Biochemist: The target is Elongin-B: MDVFLMIRRHKTTIFTDAKESTTVYELKRIVEGILKRPPEDQRLYKDDQLLEDSKTLGDCGFTSLTARPQAPATVGLAFRVNDEMFEQLHIEAFSSPPELPDVMKPQDSGSTANEQAVQ

The starting nanobody is: EVQLVESGGGVVQPGGSLRLSCAASGFIVGDYKMSWVRQAPGKGPEWVSWIKAKSGDTFYADSVKGRFTISRDNSKNTLYLQMNSLRPEDTALYYCARDFSTSYRSGRYYSSQGTLVTVSS

Structure prediction before any mutation:
């Protein structure tokens, strides 16, 4: 079952799909490939809950029903700042009025260029 | 540190034009597939336009073909989206993305906060 995620830290967003069976550790490997920080320097969160490396995304409550392409679920990301400490989880808002939610309403068509050949 | 900073969004009347810019740092823009992705209220991400690494071949979603032009300037390490003949349905948060898509079904991308485009009368 596919889940769609936004992994967010400060101003950074990584959009990715995964499986409900994907582990938290595997998700950290995706982050490592992009942001060049090893899994041991990462903490991932659902809301304020720290996620354990051995758990699957499904075990953490990410499901194909709640983490959809039109409304991807948010995974918080914090990095280690030294041998003893991680930074506090902090996610900057998208470029919108400060009090608007992250709501991006569905708009028909176009988002699935898959109706035509992928280049 | 890899960074993307989008700019150029704003409020414009239907039929108007805007030029979005994306300043990249920490990597060379021409070495990667780069995309403009937009997210309208209540919609998932829509790949609007992309430019191939190396060749610079450009591609457009049908909804914007003929109205939008993607380009890059490797000397300024900047990606652009020229948006002409804007319509209310183009209203969205626009992201510059370093695109890692390997599947035609969905993609993986790195982006920042985006720049808001509002097309209204």
């Amino acid at each position: 079952m596919d889940v769609f995620l936004m992994i967010r830290r400060h101003k950074t967003t990584i959009f990715t799909d995964a499986k409900e069976s994907t582990t938290v550790y595997e998700l950290k490997r995706i982050v490592e490939g992009i942001l060049k920080r090893p899994p041991e320097d990462q903490r991932l969160y659902k809301d304020d809950q720290l996620l354990e490396d051995s758990k699957t995304l499904g075990d953490c409550g990410f499901t194909s029903l709640t983490a959809r392409p039109q409304a991807p679920a948010t995974v918080g990301l914090a990095f280690r700042v030294n041998d003893e400490m991680f930074e506090q989880l902090h996610i900057e808002a998208f470029s919108s009025p400060p009090e608007l939610p992250d709501v991006m309403k569905p708009q028909d068509s176009g988002s699935t260029a898959n109706e035509q050949a992928v280049q | 540190e890899v960074q993307l900073v989008e700019s150029g969004g704003g409020v414009v009347q239907p039929g108007g034009s805007l030029r979005l810019s994306c300043a990249a740092s920490g990597f060379i823009v021409g070495d990667y597939k780069m995309s403009w992705v937009r997210q309208a209220p209540g919609k998932g991400p829509e790949w609007v336009s992309w430019i191939k690494a190396k060749s610079g071949d450009t591609f457009y979603a049908d909804s914007v073909k003929g109205r939008f032009t993607i380009s890059r300037d490797n000397s300024k390490n900047t990606l652009y989206l020229q948006m002409n003949s804007l319509r209310p349905e183009d209203t969205a948060l626009y992201y510059c993305a370093r695109d890692f898509s390997t599947s035609y079904r969905s993609g993986r991308y790195y982006s920042s906060q985006g720049t808001l485009v509002t097309v209204s009368s």

Structural biologist: Every structure and binding outcome here is computed rather than measured.

Biochemist: Numbering sequentially along each chain, the first candidate changes binder glycine 107 to arginine. The glycine only grazes target Phe15, Thr16 and Asp17. What happens?

Structural biologist: Predicted binding is greatly improved, and this becomes the incumbent. The pose shifts, with Arg107 resting against target Phe15 and pairing its backbone with that of Asp17. The arginine probably helps hold the binder's loop along this target strand.

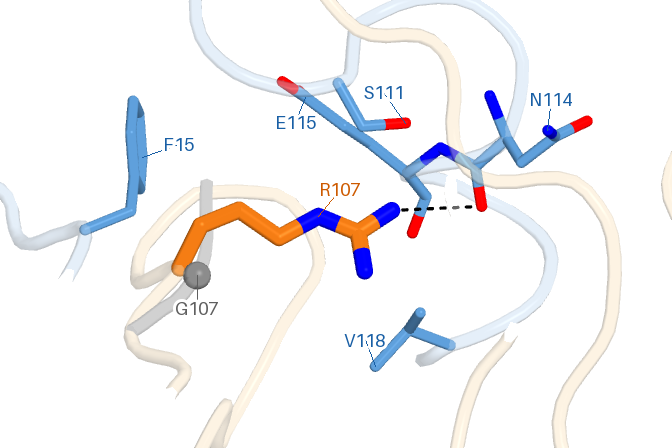
Glycine 107 to arginine near target Phe15 and Glu115, with the old residue gray, the new one orange and the target blue. Here and below, any dashes link polar atoms that lie close in one sampled model; the text counts only contacts that most of the models share.

Biochemist: Binder Phe100 lies against Ile34, in a target helix. What about phenylalanine 100 to proline?

Structural biologist: The calculation strongly disfavors it, so Phe100 stays. No reliable pose emerges. Proline removes the aromatic ring and restricts the backbone, and either could matter.

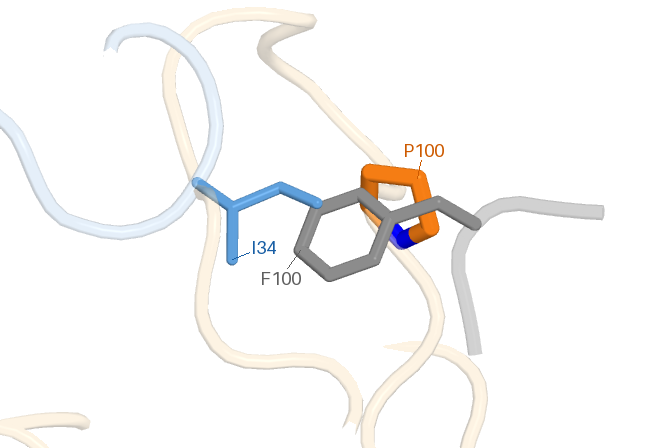
Phenylalanine 100 to proline, overlaid on the earlier pose beside target Ile34.

Biochemist: And serine 101 to lysine? That binder serine has no consistent target contact.

Structural biologist: Predicted binding is weaker, and the incumbent stands. Lysine finds no steady partner either, while the pose moves and binder Leu93 loses its packing against target Ser95. The cost seems to be indirect.

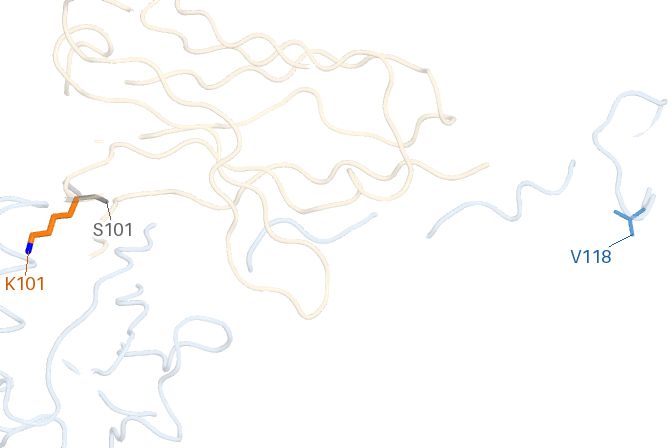
Serine 101 to lysine, with target Val118.

Biochemist: Suppose we change arginine 107 to histidine, where the arginine meets target Phe15 and the Asp17 backbone.

Structural biologist: That is predicted to be harmful, so arginine remains. In a shifted pose, histidine keeps both contacts and adds packing against target Phe4. The extra contact may not make up for replacing a positive side chain with a mostly neutral one.

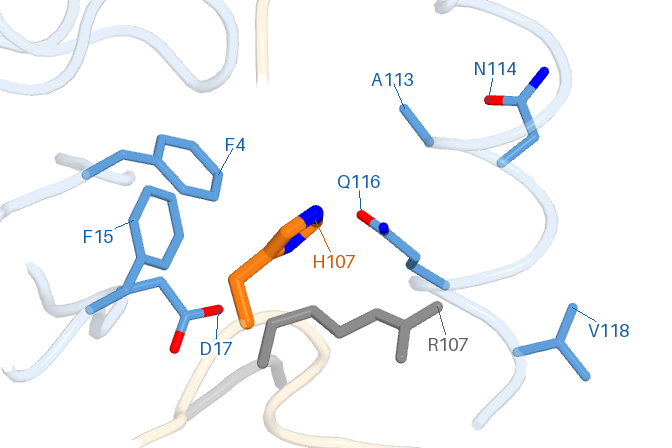
Arginine 107 to histidine among target residues including Phe4, Phe15 and Asp17.

Biochemist: Back at the binder serine with no steady partner, what does serine 101 to glycine do?

Structural biologist: It sharply reduces predicted binding and is dropped. The binder cannot be placed with confidence. Contacts don't explain this, though glycine might make the loop too flexible.

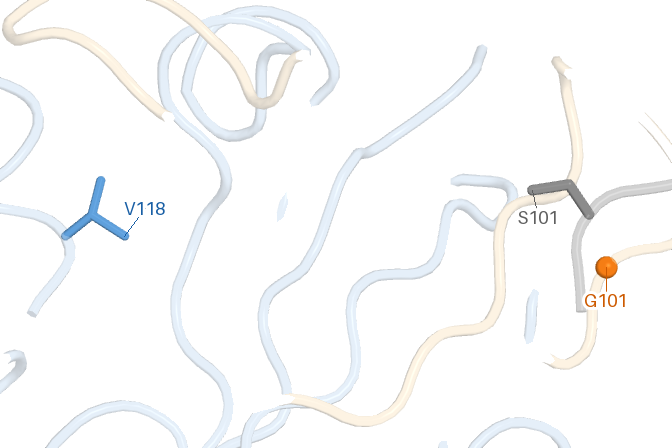
Serine 101 to glycine, with target Val118.

Biochemist: How about arginine 107 to glutamate, again at the contact with target Phe15 and Asp17?

Structural biologist: Predicted binding is far weaker than the incumbent's, and there is no dependable pose to inspect. Reversing the charge beside the target's acidic Asp17 could introduce repulsion.

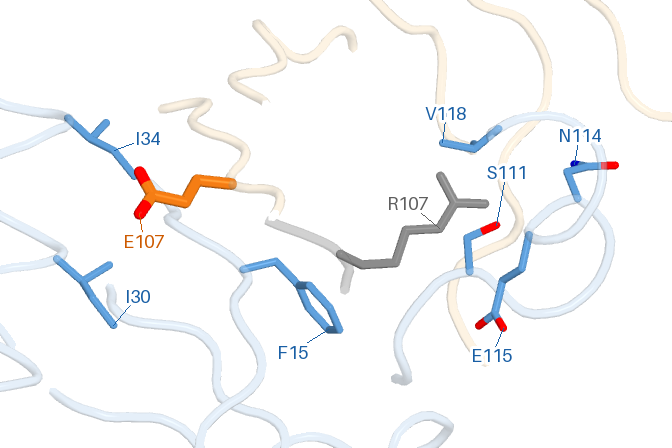
Arginine 107 to glutamate, superimposed on the earlier pose, with target Phe15, Ile30, Ile34 and Glu115.

Biochemist: This candidate combines threonine 102 to tyrosine with arginine 108 to lysine. Binder Thr102 has no stable contact, while Arg108 hydrogen-bonds to target Thr16 and lies against Thr16, Ile30 and Ile34.

Structural biologist: The pair is disfavored by the calculation and set aside. Tyr102 gains no steady partner, and Lys108 keeps the packing with target Thr16 and Ile30 but loses Ile34 and the hydrogen bond. The pose shifts, giving binder Arg107's backbone another bond to target Asp17. Losing arginine's broad guanidinium group at 108 may be the cost, but neither edit is isolated.

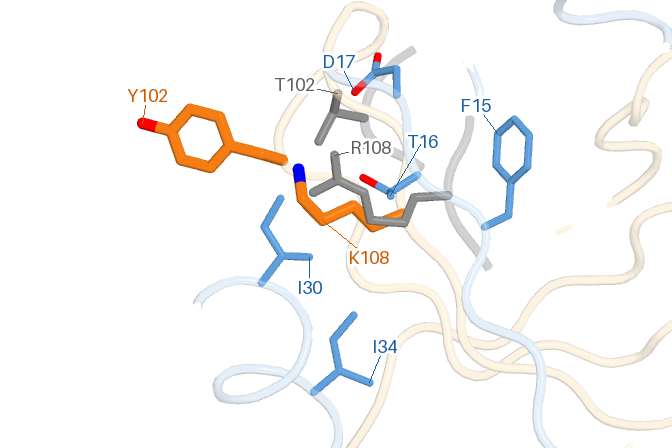
Arginine 108 to lysine and threonine 102 to tyrosine, with target Thr16, Ile30 and Ile34.

Biochemist: What if the residue meeting target Phe15 and Asp17 gets shorter, with arginine 107 to aspartate?

Structural biologist: That is predicted to be very harmful, and Arg107 is retained. As with glutamate, no trustworthy pose appears. Two acids of different lengths faring alike suggests that charge is the problem.

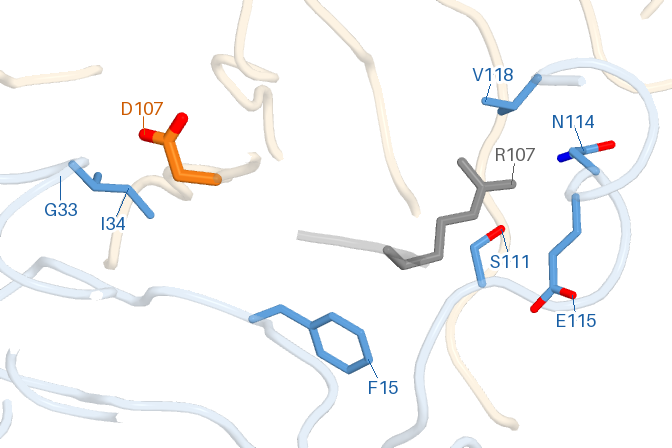
Arginine 107 to aspartate, placed on the earlier pose, with target Phe15, Ile34 and Glu115.

Biochemist: Take phenylalanine 100 to arginine together with arginine 107 to threonine. The first site touches target Ile34, the second Phe15 and Asp17.

Structural biologist: Predicted binding is greatly reduced, so neither edit is kept. The pose is uncertain. Both an aromatic ring at 100 and a positive charge at 107 disappear, and their effects can't be separated.

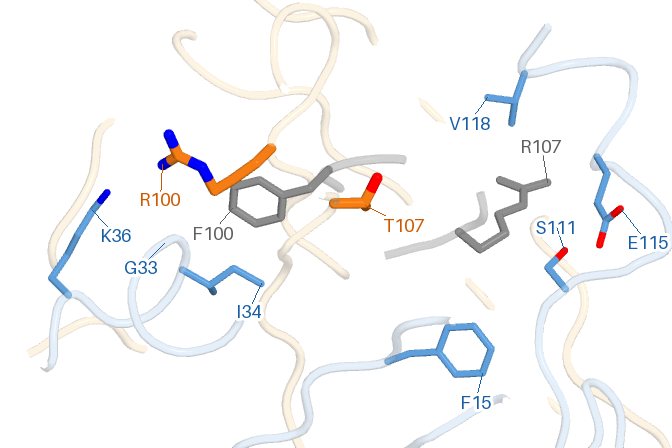
Phenylalanine 100 to arginine and arginine 107 to threonine, overlaid on the earlier pose, with target Phe15, Ile34 and Lys36.

Biochemist: What about lysine 54 to glycine with tyrosine 104 to aspartate? Neither binder residue consistently touches the target.

Structural biologist: Together they weaken predicted binding, leaving the incumbent in place. The pose moves, but neither replacement makes a steady contact, so the contacts offer no explanation.

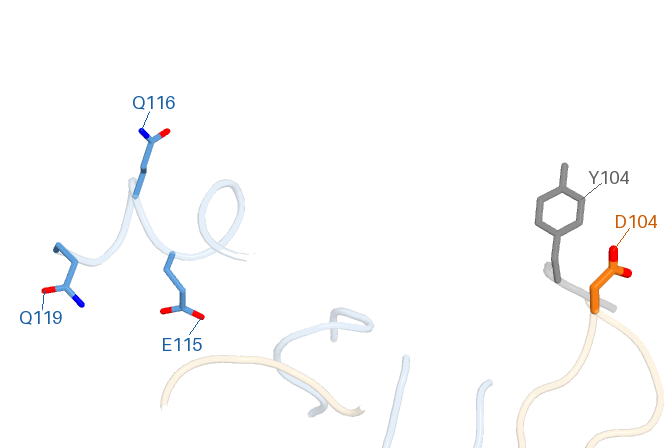
Tyrosine 104 to aspartate, with target Glu115, Gln116 and Gln119.

Biochemist: Now tyrosine 104 to aspartate comes with arginine 108 to valine. Binder Tyr104 has no regular partner, whereas Arg108 spans target Thr16, Ile30 and Ile34.

Structural biologist: The calculation disfavors this candidate, and it is dropped. Asp104 just brushes target Asp17. Val108 gives up arginine's contacts and takes over binder Tyr109's backbone bond and packing with target Phe15. Binder Ser106 and Arg107 gain hydrogen bonds to target Asp17 and Thr16 respectively, while binder Tyr110 leaves target Thr12. The loop appears to slip along the strand.

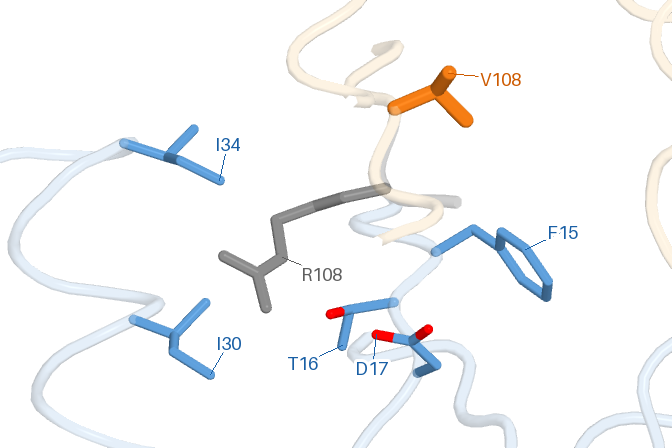
Arginine 108 to valine, with target Phe15, Thr16, Asp17, Ile30 and Ile34.

Biochemist: And arginine 108 to serine alone, at that same link between target Thr16 and the helix isoleucines?

Structural biologist: Predicted binding is reduced, so Arg108 stays. Ser108 takes the backbone bond to target Phe15, and binder Tyr109 and Tyr110 again lose target Phe15 and Thr12. Binder Ser106 gains bonds to target Asp17, and binder Pro45 reaches target Met6. A similar slip from a single edit suggests that Arg108 helps keep the strands in register.

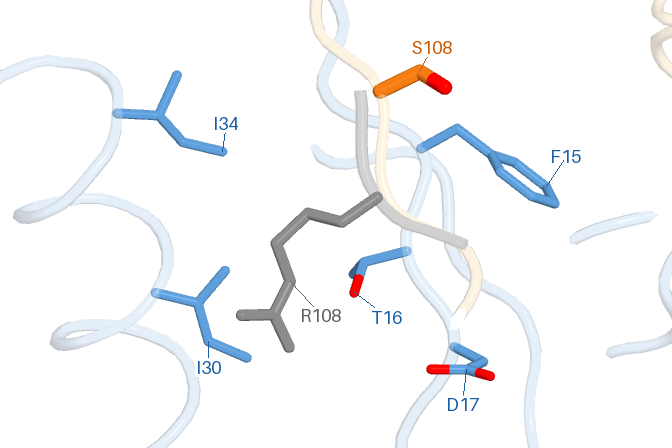
Arginine 108 to serine, with target Phe15, Thr16, Asp17, Ile30 and Ile34.

Biochemist: Consider serine 106 to arginine plus tyrosine 110 to asparagine. In the incumbent, Ser106 skims target Asp17, and Tyr110 sits against target Thr12, Ile34 and Leu35.

Structural biologist: Predicted binding is much stronger, and both edits join Arg107 in the new incumbent. The pose shifts, though Arg106 still only skims target Asp17. Asn110 keeps contact with target Ile34 and hydrogen-bonds to the Thr13 backbone. A compact amide may suit the space between strand and helix better than a bulky ring, but the added charge at 106 could also contribute.

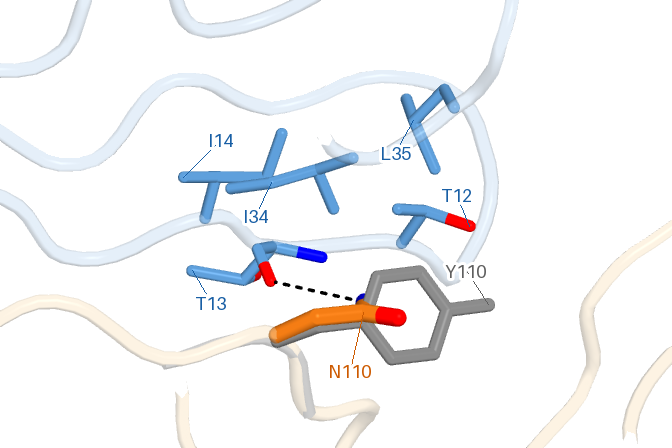
Tyrosine 110 to asparagine, with target Thr12, Thr13, Ile14, Ile34 and Leu35.

Biochemist: On that background, what does arginine 108 to leucine do? The arginine still engages target Thr16, Ile30 and Ile34.

Structural biologist: It is predicted to be very harmful and isn't carried forward. Leucine retains only target Ile34, and binder Asn110 loses its bond to target Thr13. Hydrophobic bulk apparently cannot replace arginine's reach and polar tip.

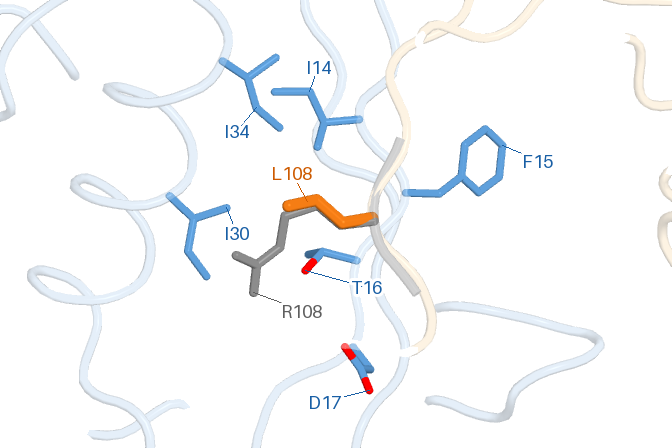
Arginine 108 to leucine, with target Ile14, Thr16, Ile30 and Ile34.

Biochemist: Returning to the binder ring against target Ile34, how does phenylalanine 100 to glutamate fare?

Structural biologist: Predicted binding falls steeply, and the incumbent holds. Glu100 hardly reaches target Ile34, and the bond from binder Asn110 to target Thr13 is lost here too. A carboxylate is probably a poor cover for that nonpolar surface.

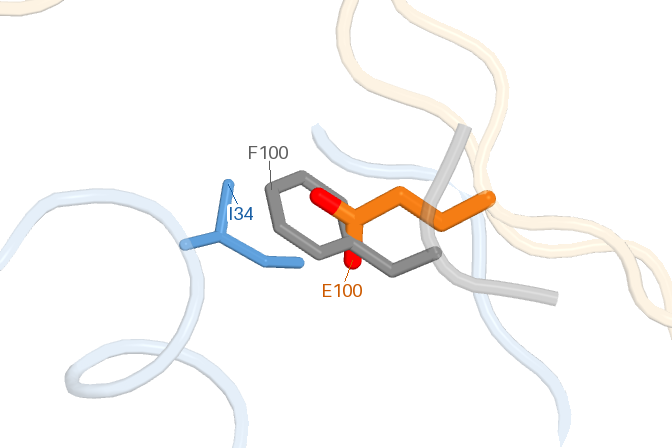
Phenylalanine 100 to glutamate beside target Ile34.

Biochemist: And phenylalanine 100 to tyrosine, at the same contact with target Ile34?

Structural biologist: That is predicted to be helpful, and the candidate becomes the incumbent. Tyr100 preserves the packing. Elsewhere, binder Arg107 gains another hydrogen bond from its backbone to target Asp17 and stops resting on Phe15. The ring likely keeps target Ile34 covered, but no direct contact explains the hydroxyl's benefit.

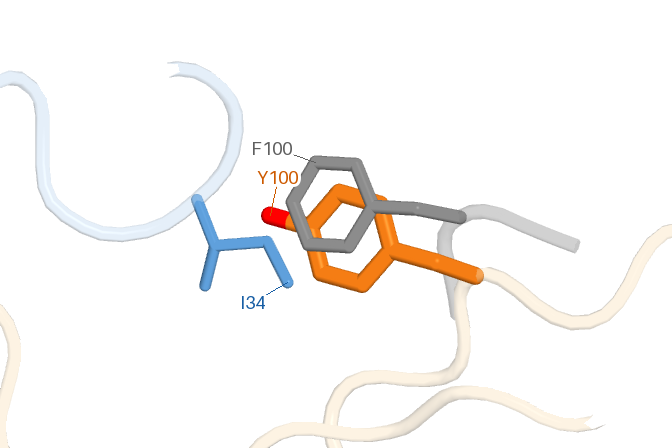
Phenylalanine 100 to tyrosine beside target Ile34.

Biochemist: Binder Tyr109 lies against target Phe15, and their backbones are hydrogen-bonded. What follows from tyrosine 109 to methionine?

Structural biologist: The calculation heavily disfavors it, so tyrosine remains. Methionine keeps both contacts, yet the pose shifts, binder Arg107 loses its bonds to target Asp17, and binder Leu93 parts from target Ser95. The rigid ring may set an orientation that the wider interface depends on.

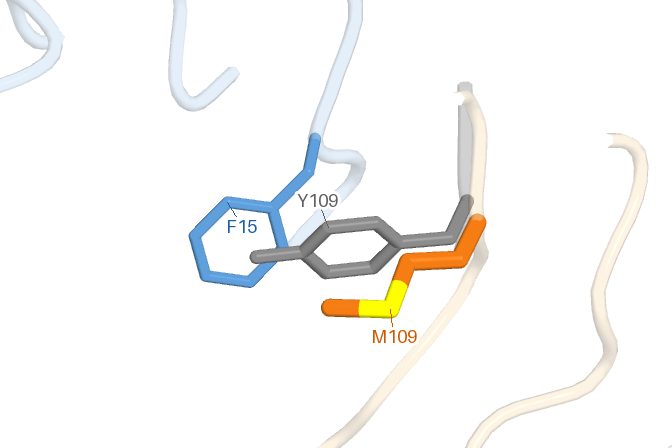
Tyrosine 109 to methionine beside target Phe15.

Biochemist: What about arginine 107 to glutamine with asparagine 110 to threonine? Arg107's backbone bonds to target Asp17, while Asn110 bonds to target Thr13 and touches Ile34.

Structural biologist: Predicted binding is much weaker, and neither edit is adopted. In the shifted pose, Gln107 keeps only the backbone pairing with target Asp17, and Thr110 keeps target Ile34 without the Thr13 bond. Binder Arg108 also loses packing against target Thr16. The missing charge, the missing amide at 110 or both could be responsible.

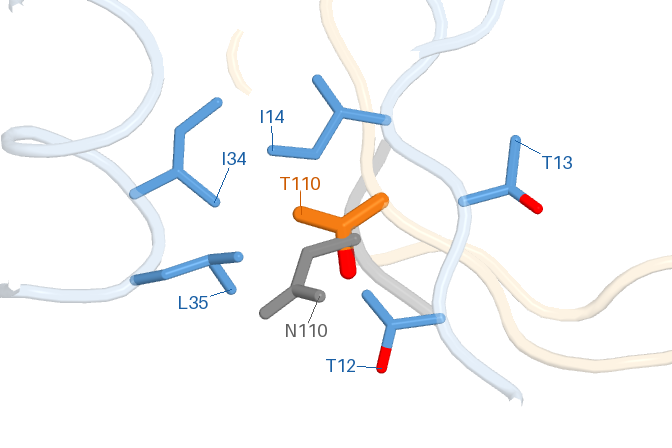
Asparagine 110 to threonine, with target Thr12, Thr13, Ile14, Ile34 and Leu35.

Biochemist: And arginine 107 to lysine, where the binder backbone bonds to target Asp17?

Structural biologist: Predicted binding is essentially unchanged, so the incumbent keeps arginine. Lysine makes the same backbone bonds. This fits a preference for a long, positive side chain, perhaps through general electrostatic attraction, since neither shows a salt bridge.

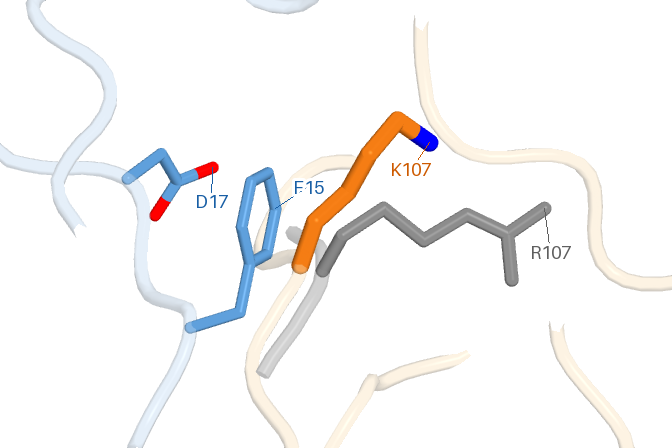
Arginine 107 to lysine, with target Phe15 and Asp17.

Biochemist: Which candidate ranks highest overall?

Structural biologist: The one carrying phenylalanine 100 to tyrosine, serine 106 to arginine, glycine 107 to arginine and tyrosine 110 to asparagine. Its predicted binding is far stronger than the starting nanobody's, and its interface is modelled with confidence. Its sequence is: EVQLVESGGGVVQPGGSLRLSCAASGFIVGDYKMSWVRQAPGKGPEWVSWIKAKSGDTFYADSVKGRFTISRDNSKNTLYLQMNSLRPEDTALYYCARDYSTSYRRRRYNSSQGTLVTVSS

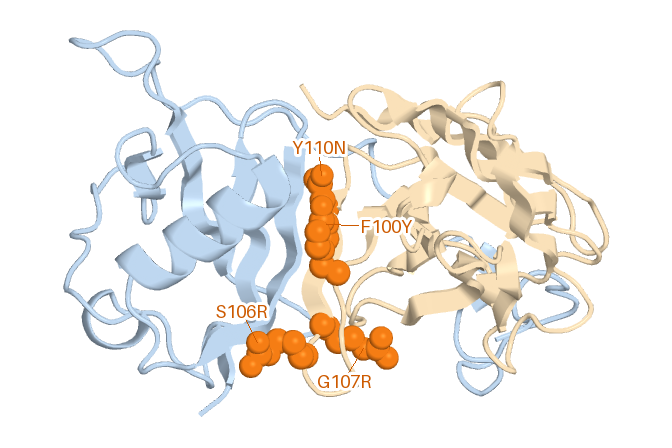
The whole final complex, with the target pale blue, the binder pale orange and the side chains that differ from the start as orange spheres.

Biochemist: So what does this target want from a binder?

Structural biologist: The predictions favor a loop that pairs with the target strand while covering the neighboring helix. Binder positions 107, 109 and 111 bond backbone to backbone with target Asp17, Phe15 and Thr13. In a second patch, untested by edits, binder Leu93, Tyr95 and Gln113 gather around target Phe94.

Among binder side chains, they favor arginine or lysine at 107, arginine at 108 to bridge strand and helix, and tyrosine at 109 against target Phe15. Position 100 does best with an aromatic ring over target Ile34, preferably tyrosine. Asparagine at 110, bonding to the target backbone, is favored together with arginine at 106.

They disfavor acids or histidine at 107, shorter side chains at 108, methionine at 109, and proline or glutamate at 100. They also favor keeping binder Ser101 over lysine or glycine, even though it has no steady contact with the target.